A binder for this site on a bacterial type-4 uracil-DNA glycosylase had to fit a chemically mixed surface: a helix face rich in alanine and glycine, bordered by loops that present leucines, charged side chains and bare backbone groups. Every gain, loss and unchanged result below was estimated by computation rather than measured, as was every structure.

Target sequence: MVAVHPAKPSARAPRPARRRARDGSLGESDLVDLEAVAAGIQACRRCDLWRDATQGVPGLGPAGAALMIVGEQPGDHEDLQGVPFVGPAGRLLDRAMAEAGVARDRVFVTNAVKHFKHEPRGKRRLHKTPDRGEVQACRWWLDAERRLVRPKVVLALGATAVRAVFGKALPIGKTRGQRQALDGGEQGLVSWHPSFLLRIPDPDARDRAYAELVADLKQAWRMAG

Starting minibinder, 63 residues: SDDEKLSELIRQLRELLRKAKDEILRRRIRYLIKAVQFAKKGLFPPEENVEYFKQVVEHYKKQ

Modelled complex:
Amino acid sequence: MVAVHPAKPSARAPRPARRRARDGSLGESDLVDLEAVAAGIQACRRCDLWRDATQGVPGLGPAGAALMIVGEQPGDHEDLQGVPFVGPAGRLLDRAMAEAGVARDRVFVTNAVKHFKHEPRGKRRLHKTPDRGEVQACRWWLDAERRLVRPKVVLALGATAVRAVFGKALPIGKTRGQRQALDGGEQGLVSWHPSFLLRIPDPDARDRAYAELVADLKQAWRMAG
Amino acid sequence: SDDEKLSELIRQLRELLRKAKDEILRRRIRYLIKAVQFAKKGLFPPEENVEYFKQVVEHYKKQ
């Protein structure tokens, strides 16, 4: 589940919360602004990731941002700080944005999944890729962010973000740079996730992928302008 | 009661907000207060709300 939503478990099921205000859960009419969405993310039970995460990590940025950047999920640093893209991948993204001429404080930055998925490995918390059910459950919040921010351009970074934004997988290397209309009226673009770049062992391949990320950011920013 | 415990967590978050200087931290605390207020109104499934938000508040106290 999803929660339950997109369609079921039984859920079958008893749903005790269904007896509260309107139905005991937060609906679209309750998500009137980004603060309400951020609050909803903090108490979200639509999947199980909240159990082992420190907190939910909502997107951050101005409500009127013309560009929205969507990553995969919070990492260890983001989980602890409650802010998206503040760890090593975030620092690489900041560098790329600066080179592209994109002011981060004018962009709405978020993730497809709002809770850090990890497993313990000794003293560390190792990142794990969200599964399709977790992405689908959390799409409720990403859709709310898109609806409230109303960006002209959505840039999806990495396969998880691509699935959340476009509803399907797209091969990043073949589709980056191609504008695609999204169901909310935005223009969609794809690019590499910065954490992927950090894991490329060959320096030349890493430099090329980084240059591609910078170019994709420049394009996204120009289209948002 | 759970309602009284959630009210106490809101008071603790308001104290943290009064002391916080960083604007991003202040924003985080404000929407945490709103999240607990939503929980008090029954806008979230009720299980584990007190325990969950207690742990979140303790995390921010250690910041």
């Amino acid at each position: 589940m999803v929660a339950v939503h997109p369609a079921k478990p039984s859920a079958r099921a008893p749903r005790p919360a269904r007896r509260r205000a309107r139905d005991g859960s937060l609906g679209e009419s309750d998500l009137v602004d980004l603060e309400a969405v951020a609050a909803g993310i903090q108490a979200c039970r639509r999947c199980d990731l909240w159990r082992d995460a420190t907190q939910g990590v909502p997107g951050l940025g101005p409500a009127g941002a013309a560009l929205m950047i969507v990553g995969e999920q919070p990492g260890d640093h983001e989980d602890l700080q409650g802010v998206p893209f503040v760890g090593p991948a975030g620092r690489l993204l900041d560098r790329a944005m600066a080179e592209a001429g994109v002011a981060r404080d004018r962009v709405f930055v978020t993730n497809a999944v709002k809770h850090f998925k990890h497993e313990p490995r000794g003293k560390r918390r190792l990142h794990k890729t969200p599964d399709r059910g977790e992405v689908q459950a959390c799409r409720w919040w990403l859709d709310a962010e898109r609806r409230l921010v109303r960006p002209k351009v959505v840039l999806a970074l990495g396969a998880t973000a691509v699935r959340a934004v476009f509803g399907k997988a797209l091969p990043i290397g073949k589709t980056r740079g191609q504008r695609q209309a999204l169901d909310g009226g935005e223009q969609g673009l794809v690019s590499w996730h910065p954490s992927f770049l950090l894991r490329i062992p060959d320096p030349d391949a890493r430099d090329r992928a980084y240059a591609e990320l910078v170019a994709d950011l420049k394009q996204a920013w120009r289209m948002a302008g | 009661s759970d309602d009284e415990k959630l009210s106490e967590l809101i008071r603790q978050l308001r104290e943290l907000l009064r002391k916080a200087k960083d604007e991003i931290l202040r924003r985080r605390i404000r929407y945490l207060i709103k999240a607990v207020q939503f929980a008090k109104k029954g806008l979230f499934p009720p299980e584990e709300n007190v325990e969950y938000f207690k742990q979140v508040v303790e995390h921010y106290k250690k910041q």

Each mutation was made in the best design so far, called the parent, and compared with it.

Trial 1 put E47W into the binder's loop, where Glu47 had no steady contact with the target. Carrying it, the binder was predicted to interact far more weakly than the parent. The model found no reliable bound arrangement, and no lost contact explained the drop.

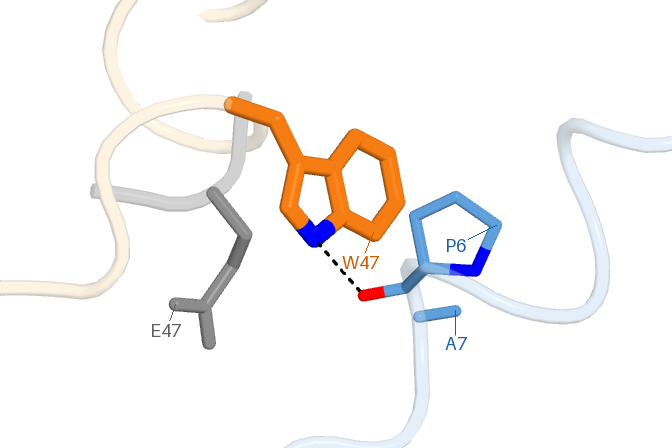
E47W near target Pro6 and Ala7, with the old side chain gray, the new one orange and target residues blue. Only one of the repeated predictions is pictured each time, with dashes for its possible hydrogen bonds; only those that persist from model to model count as bonds in the text.

Trial 2, E48F, changed the next loop residue, which lay against target Trp50 and formed a salt bridge with target Arg51. Predicted binding was greatly diminished. The mutant could not be placed with confidence, so I can only suspect that a large hydrophobic ring suited this polar stretch poorly.

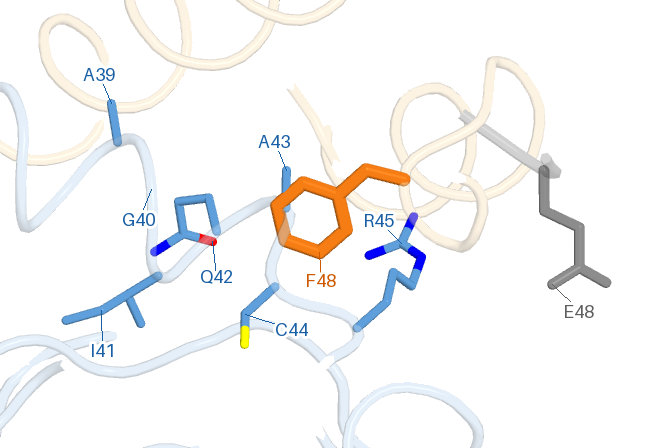
E48F laid onto the parent's pose, with target Ala39 through Arg45.

Trial 3 made H59T in binder helix 3. His59 rested on target Thr54 and Leu80 and hydrogen-bonded to the Leu80 backbone. Once the mutation was made, the modelled interaction was severely undermined. No dependable complex emerged; threonine was probably too short to reach the same backbone group.

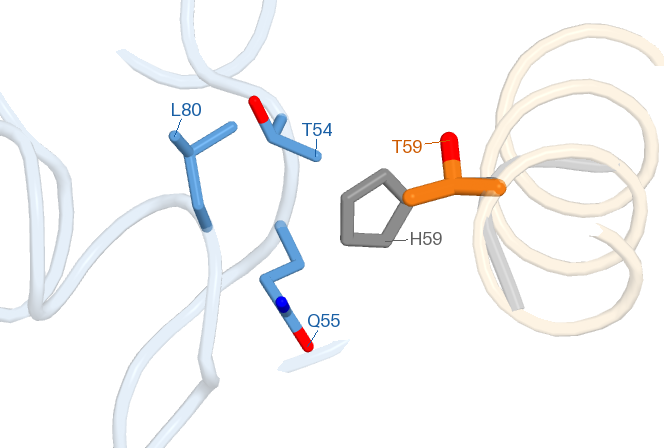
H59T laid onto the parent's pose, with target Thr54, Gln55 and Leu80.

Trial 4 was Q55E, at the binder's own Gln55, a helix 3 residue with no consistent target contact. With glutamate there, the computed interaction was much weaker than the parent's. The binding geometry became uncertain, and the contacts offered no explanation.

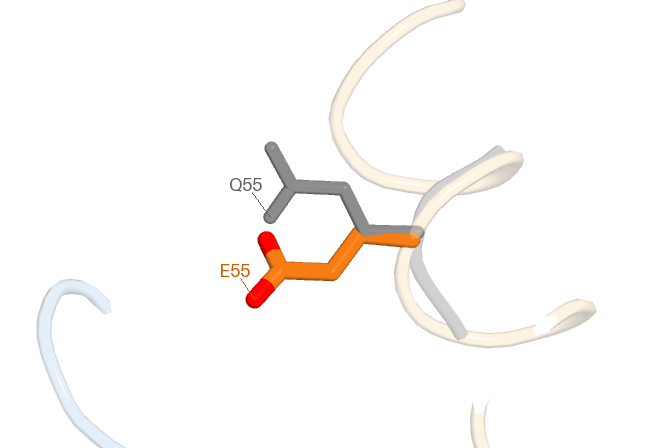
Q55E laid onto the parent's pose, with no target residue close enough to draw.

Trial 5, Y31A, replaced a tyrosine in binder helix 2 that pressed against target Ala38, Gln42 and Pro58. Predicted binding was greatly enhanced, and this mutant became the parent. Ala31 touched only target Ala38, but binder Ile24 now reached target Leu60. Binder Arg28 traded its packing against target Gly82 for packing and a backbone hydrogen bond at target Pro58. The tyrosine had probably acted as a wedge, keeping its neighbours from settling onto the surface.

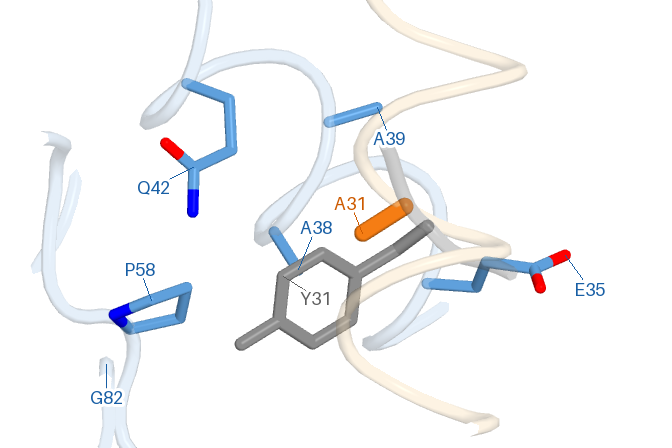
Y31A with target Ala38, Gln42 and Pro58.

Trial 6 tested V56I in helix 3, where binder Val56 only grazed target Thr54. After this change, the modelled interaction stayed about level with the parent's. Ile56 packed against target Gln55 and binder Phe44 picked up target Ser25, but the added contact apparently counted for little. Valine stayed.

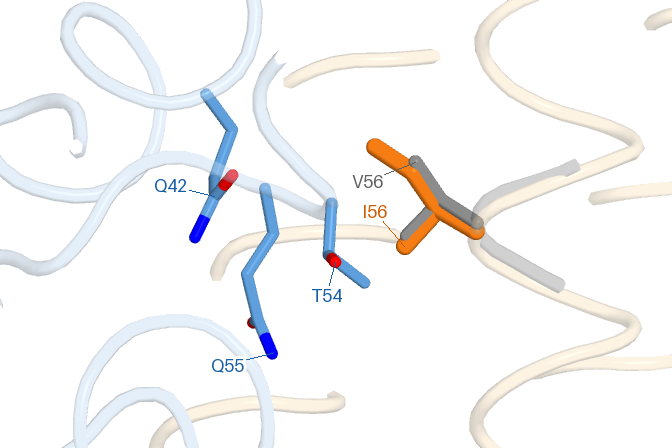
V56I with target Gln42, Thr54 and Gln55.

Trial 7 was L43Y. In the binder's loop, Leu43 leaned on target Leu26 and shared a backbone-to-backbone hydrogen bond with target Ser25. Carrying tyrosine, the binder roughly matched the parent in predicted strength. Both contacts survived, although binder Phe44 lost target Gly40 and binder Pro45 lost target Arg45. A bond made through the main chain plausibly left some freedom in the side chain. Leucine was kept.

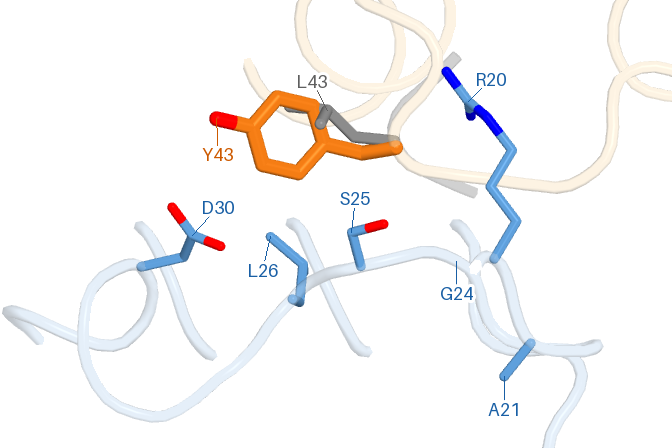
L43Y with target Gly24, Ser25 and Leu26.

Trial 8, F44V, altered the adjacent binder residue, whose ring sat on target Leu26, Gly40 and Ala43. Computed binding was enhanced, and the parent now carried both Y31A and F44V. Val44 still touched target Leu26 and Ala43, though not Gly40. A compact hydrophobic group seemed to fit this shallow patch more comfortably than a ring.

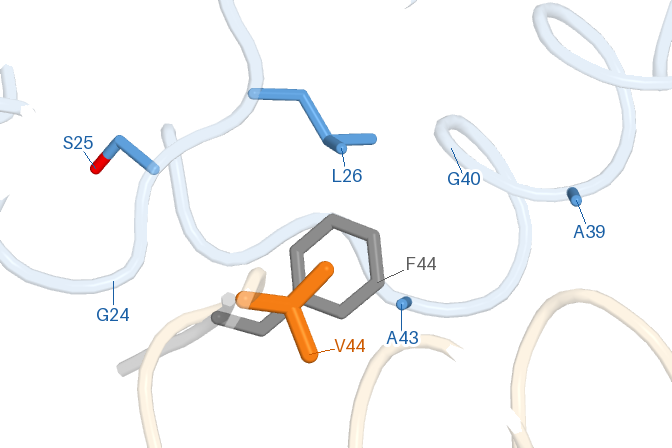
F44V with target Leu26, Gly40 and Ala43.

Trial 9 introduced L32K in helix 2, where binder Leu32 packed against target Gln42. Once lysine was in place, the predicted interaction was badly undermined, with no trustworthy placement of the binder. A likely cause was the cost of stripping water from a charged amine with no acidic partner to compensate.

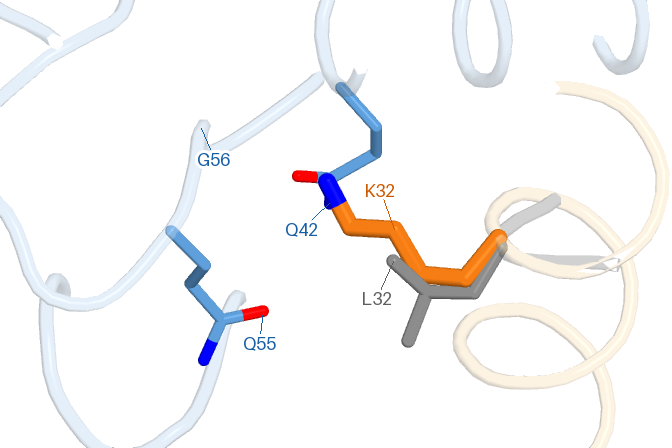
L32K laid onto the parent's pose, with target Gln42, Gln55 and Gly56.

Trial 10, E48D, shortened the binder glutamate that contacted target Trp50 and paired with target Arg51. The resulting interaction was computed to be about as strong as the parent's. Asp48 merely brushed those residues, while binder Phe38 gained target Gly40 and binder Val44 lost target Leu26. The salt bridge seemed to contribute little, as is common for ion pairs exposed to water. Glu48 remained.

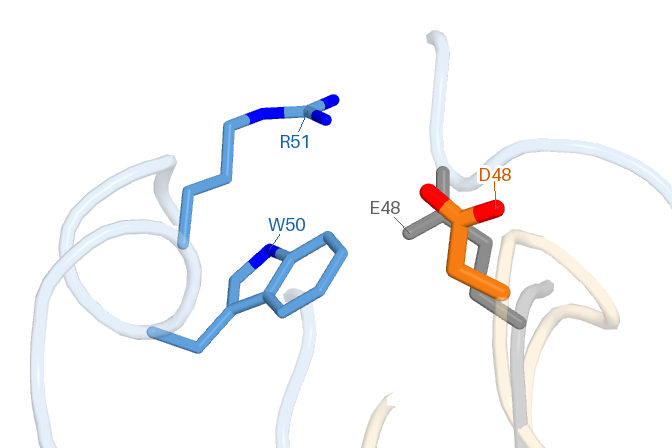
E48D with target Trp50 and Arg51.

Trial 11 made Y52M in helix 3, where binder Tyr52 lay against target Trp50. Predicted binding was diminished. Met52 touched both Trp50 and Arg45 of the target, but binder Ala35 lost target Gln42, binder Pro45 lost target Arg45, and binder Glu47 lost a salt bridge it had by then formed with target Arg51. A flexible thioether may have been a poorer partner for the indole than a flat ring with a polar tip.

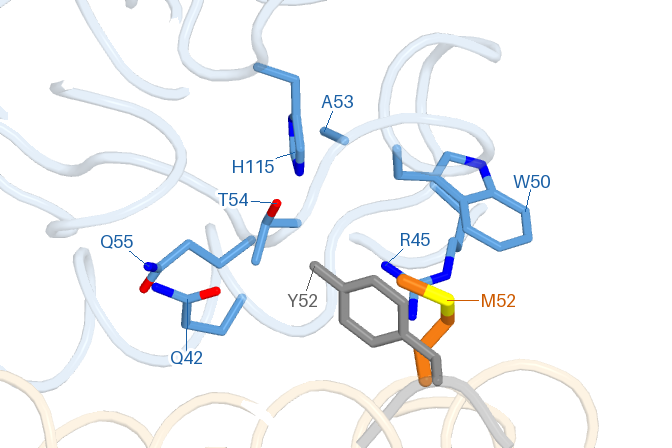
Y52M with target Arg45 and Trp50.

Trial 12 was R28M in helix 2. Binder Arg28 rested on target Pro58 and hydrogen-bonded to the backbone of target Pro58, Gly59 and Gly82. With the mutation made, the modelled interaction was greatly weakened. Met28 packed against target Gly82 and Val83 but made no hydrogen bonds, and binder Val44, Glu47 and Phe53 also lost contacts. Methionine has no side-chain donor to offer backbone carbonyls, and nonpolar packing apparently could not make up for that.

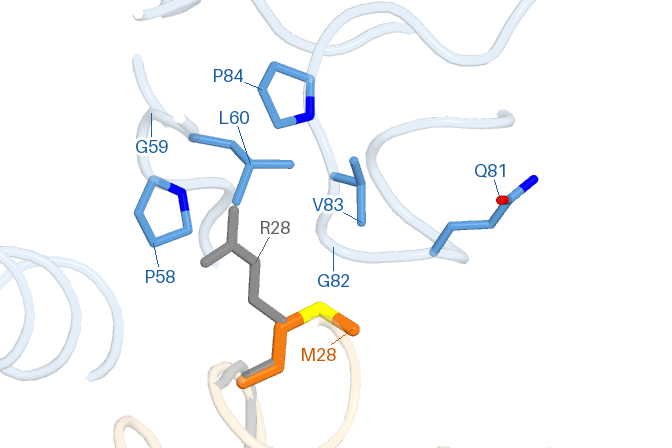
R28M with target Pro58, Gly59, Gly82 and Val83.

Trial 13, Y52R, returned to the binder tyrosine beside target Trp50. Carrying arginine, the binder was predicted to hold the target about as well as the parent, so Tyr52 stayed. Arg52 kept the packing and added hydrogen bonds to the backbone of target Trp50 and Ala53, while binder Lys34 gained a salt bridge with target Glu35. The contacts lost with methionine were lost here too, which suggested that the flat guanidinium group and the new polar contacts offset them.

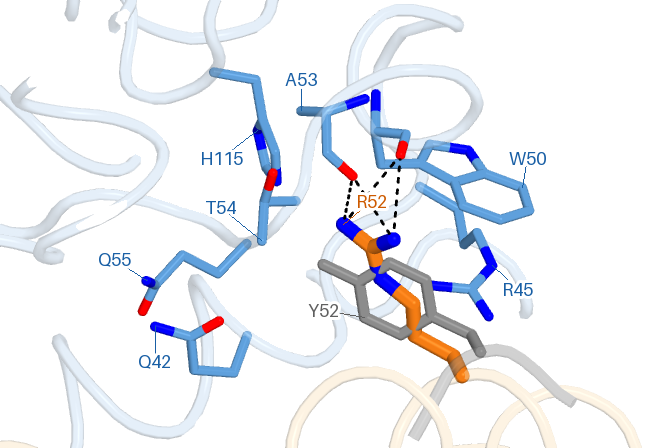
Y52R with target Arg45, Trp50 and Ala53.

Trial 14, E48K, reversed the charge of the binder residue that met target Trp50 and Arg51. Computed binding was essentially preserved, and the parent was retained. Lys48 no longer packed against Trp50 and placed a positive charge near Arg51. Since both aspartate and lysine were tolerated, the drop with phenylalanine probably came from the ring rather than the missing salt bridge, though that trial used an earlier parent.

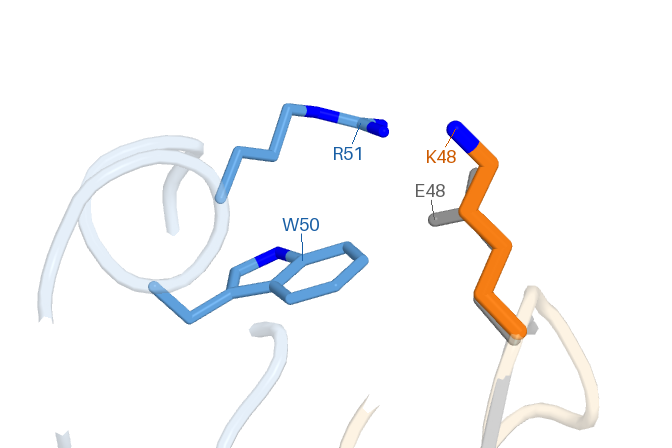
E48K with target Trp50 and Arg51.

Trial 15 tested K34M in helix 2, where binder Lys34 lay across target Glu35, Ala36 and Ala39. After the swap, the predicted interaction remained much as in the parent. Met34 covered the same residues, suggesting that lysine's hydrocarbon stem mattered more than its charge. The mutation was not carried forward.

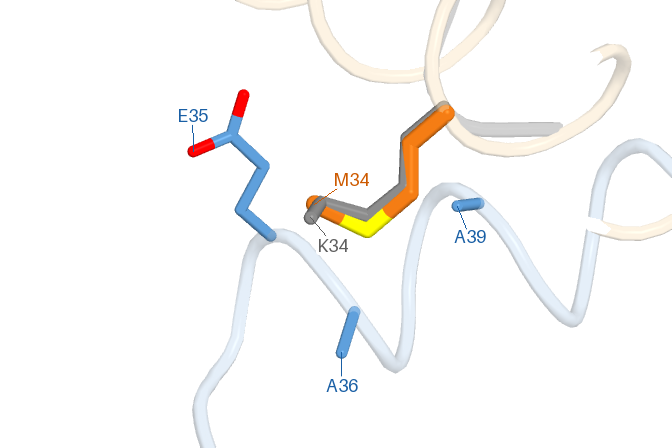
K34M with target Glu35, Ala36 and Ala39.

Trial 16 made V44Y at the binder loop valine that touched target Leu26 and Ala43. With tyrosine there, the modelled interaction was weaker than the parent's. Tyr44 found no steady contact, binder Ala35 shifted from target Ala39 to Ala43, and binder Arg28 lost its bond to target Gly59. Taken with the phenylalanine result, this suggested that a ring here disturbed how helix 2 was seated.

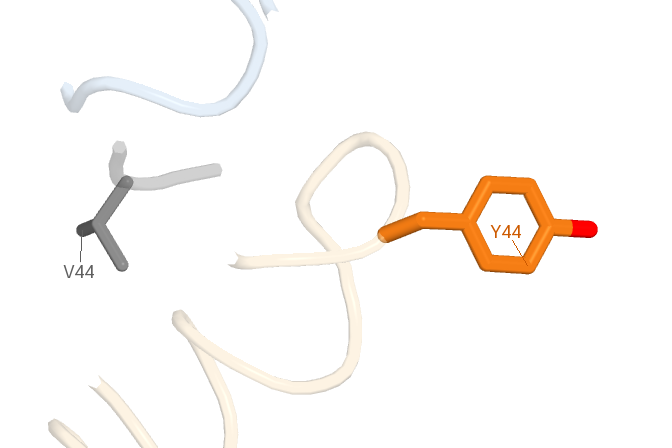
V44Y with the parent laid onto the mutant's pose and no target residue close enough to draw.

Trial 17 was E47D. In this parent, binder Glu47 hydrogen-bonded through its backbone to target Arg45 and formed a salt bridge with target Arg51. Predicted binding was about unchanged, and Glu47 was kept. Asp47 retained the backbone bond but not the salt bridge, another sign that pairing with target Arg51 was dispensable.

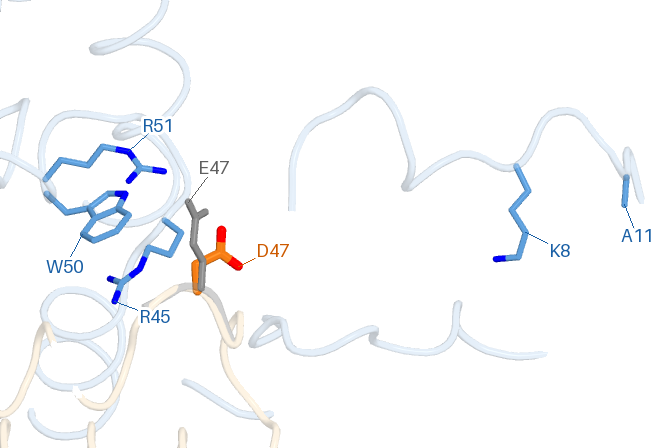
E47D with target Arg45, Trp50 and Arg51.

The best design in the series carried Y31A and F44V and was predicted to bind far better than the start, with a confidently modelled interface.

Its sequence: SDDEKLSELIRQLRELLRKAKDEILRRRIRALIKAVQFAKKGLVPPEENVEYFKQVVEHYKKQ

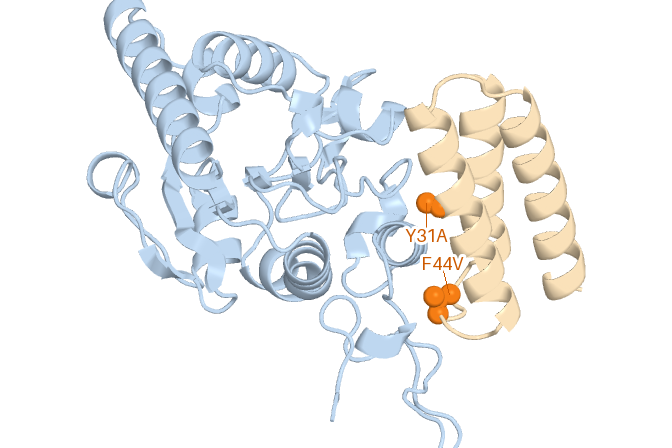
The whole final complex, with the target pale blue, the binder pale orange and the side chains changed by Y31A and F44V as orange spheres.

For this target, the predictions favored a binder whose helix 2 sat close to the target's alanine-rich helix. That meant a small residue at binder position 31, leucine rather than lysine at 32 against target Gln42, and arginine at 28 to donate hydrogen bonds to the target's loop backbone. They also favored a compact hydrophobic residue at binder position 44, a flat side chain capable of hydrogen bonding (tyrosine or arginine) at 52 against target Trp50, and histidine at 59 reaching the backbone of target Leu80. Binder Ala35, Phe38, Asn49, Phe53 and Tyr60 also lined the interface but were never varied.

Binder positions 34, 43 and 56 tolerated the substitutions tried, and neither salt bridge to target Arg51 appeared necessary on its own. The predictions disfavored aromatic rings at binder positions 31, 44, 47 and 48, methionine at 28 or 52, threonine at 59 and, for reasons the contacts did not reveal, glutamate at 55.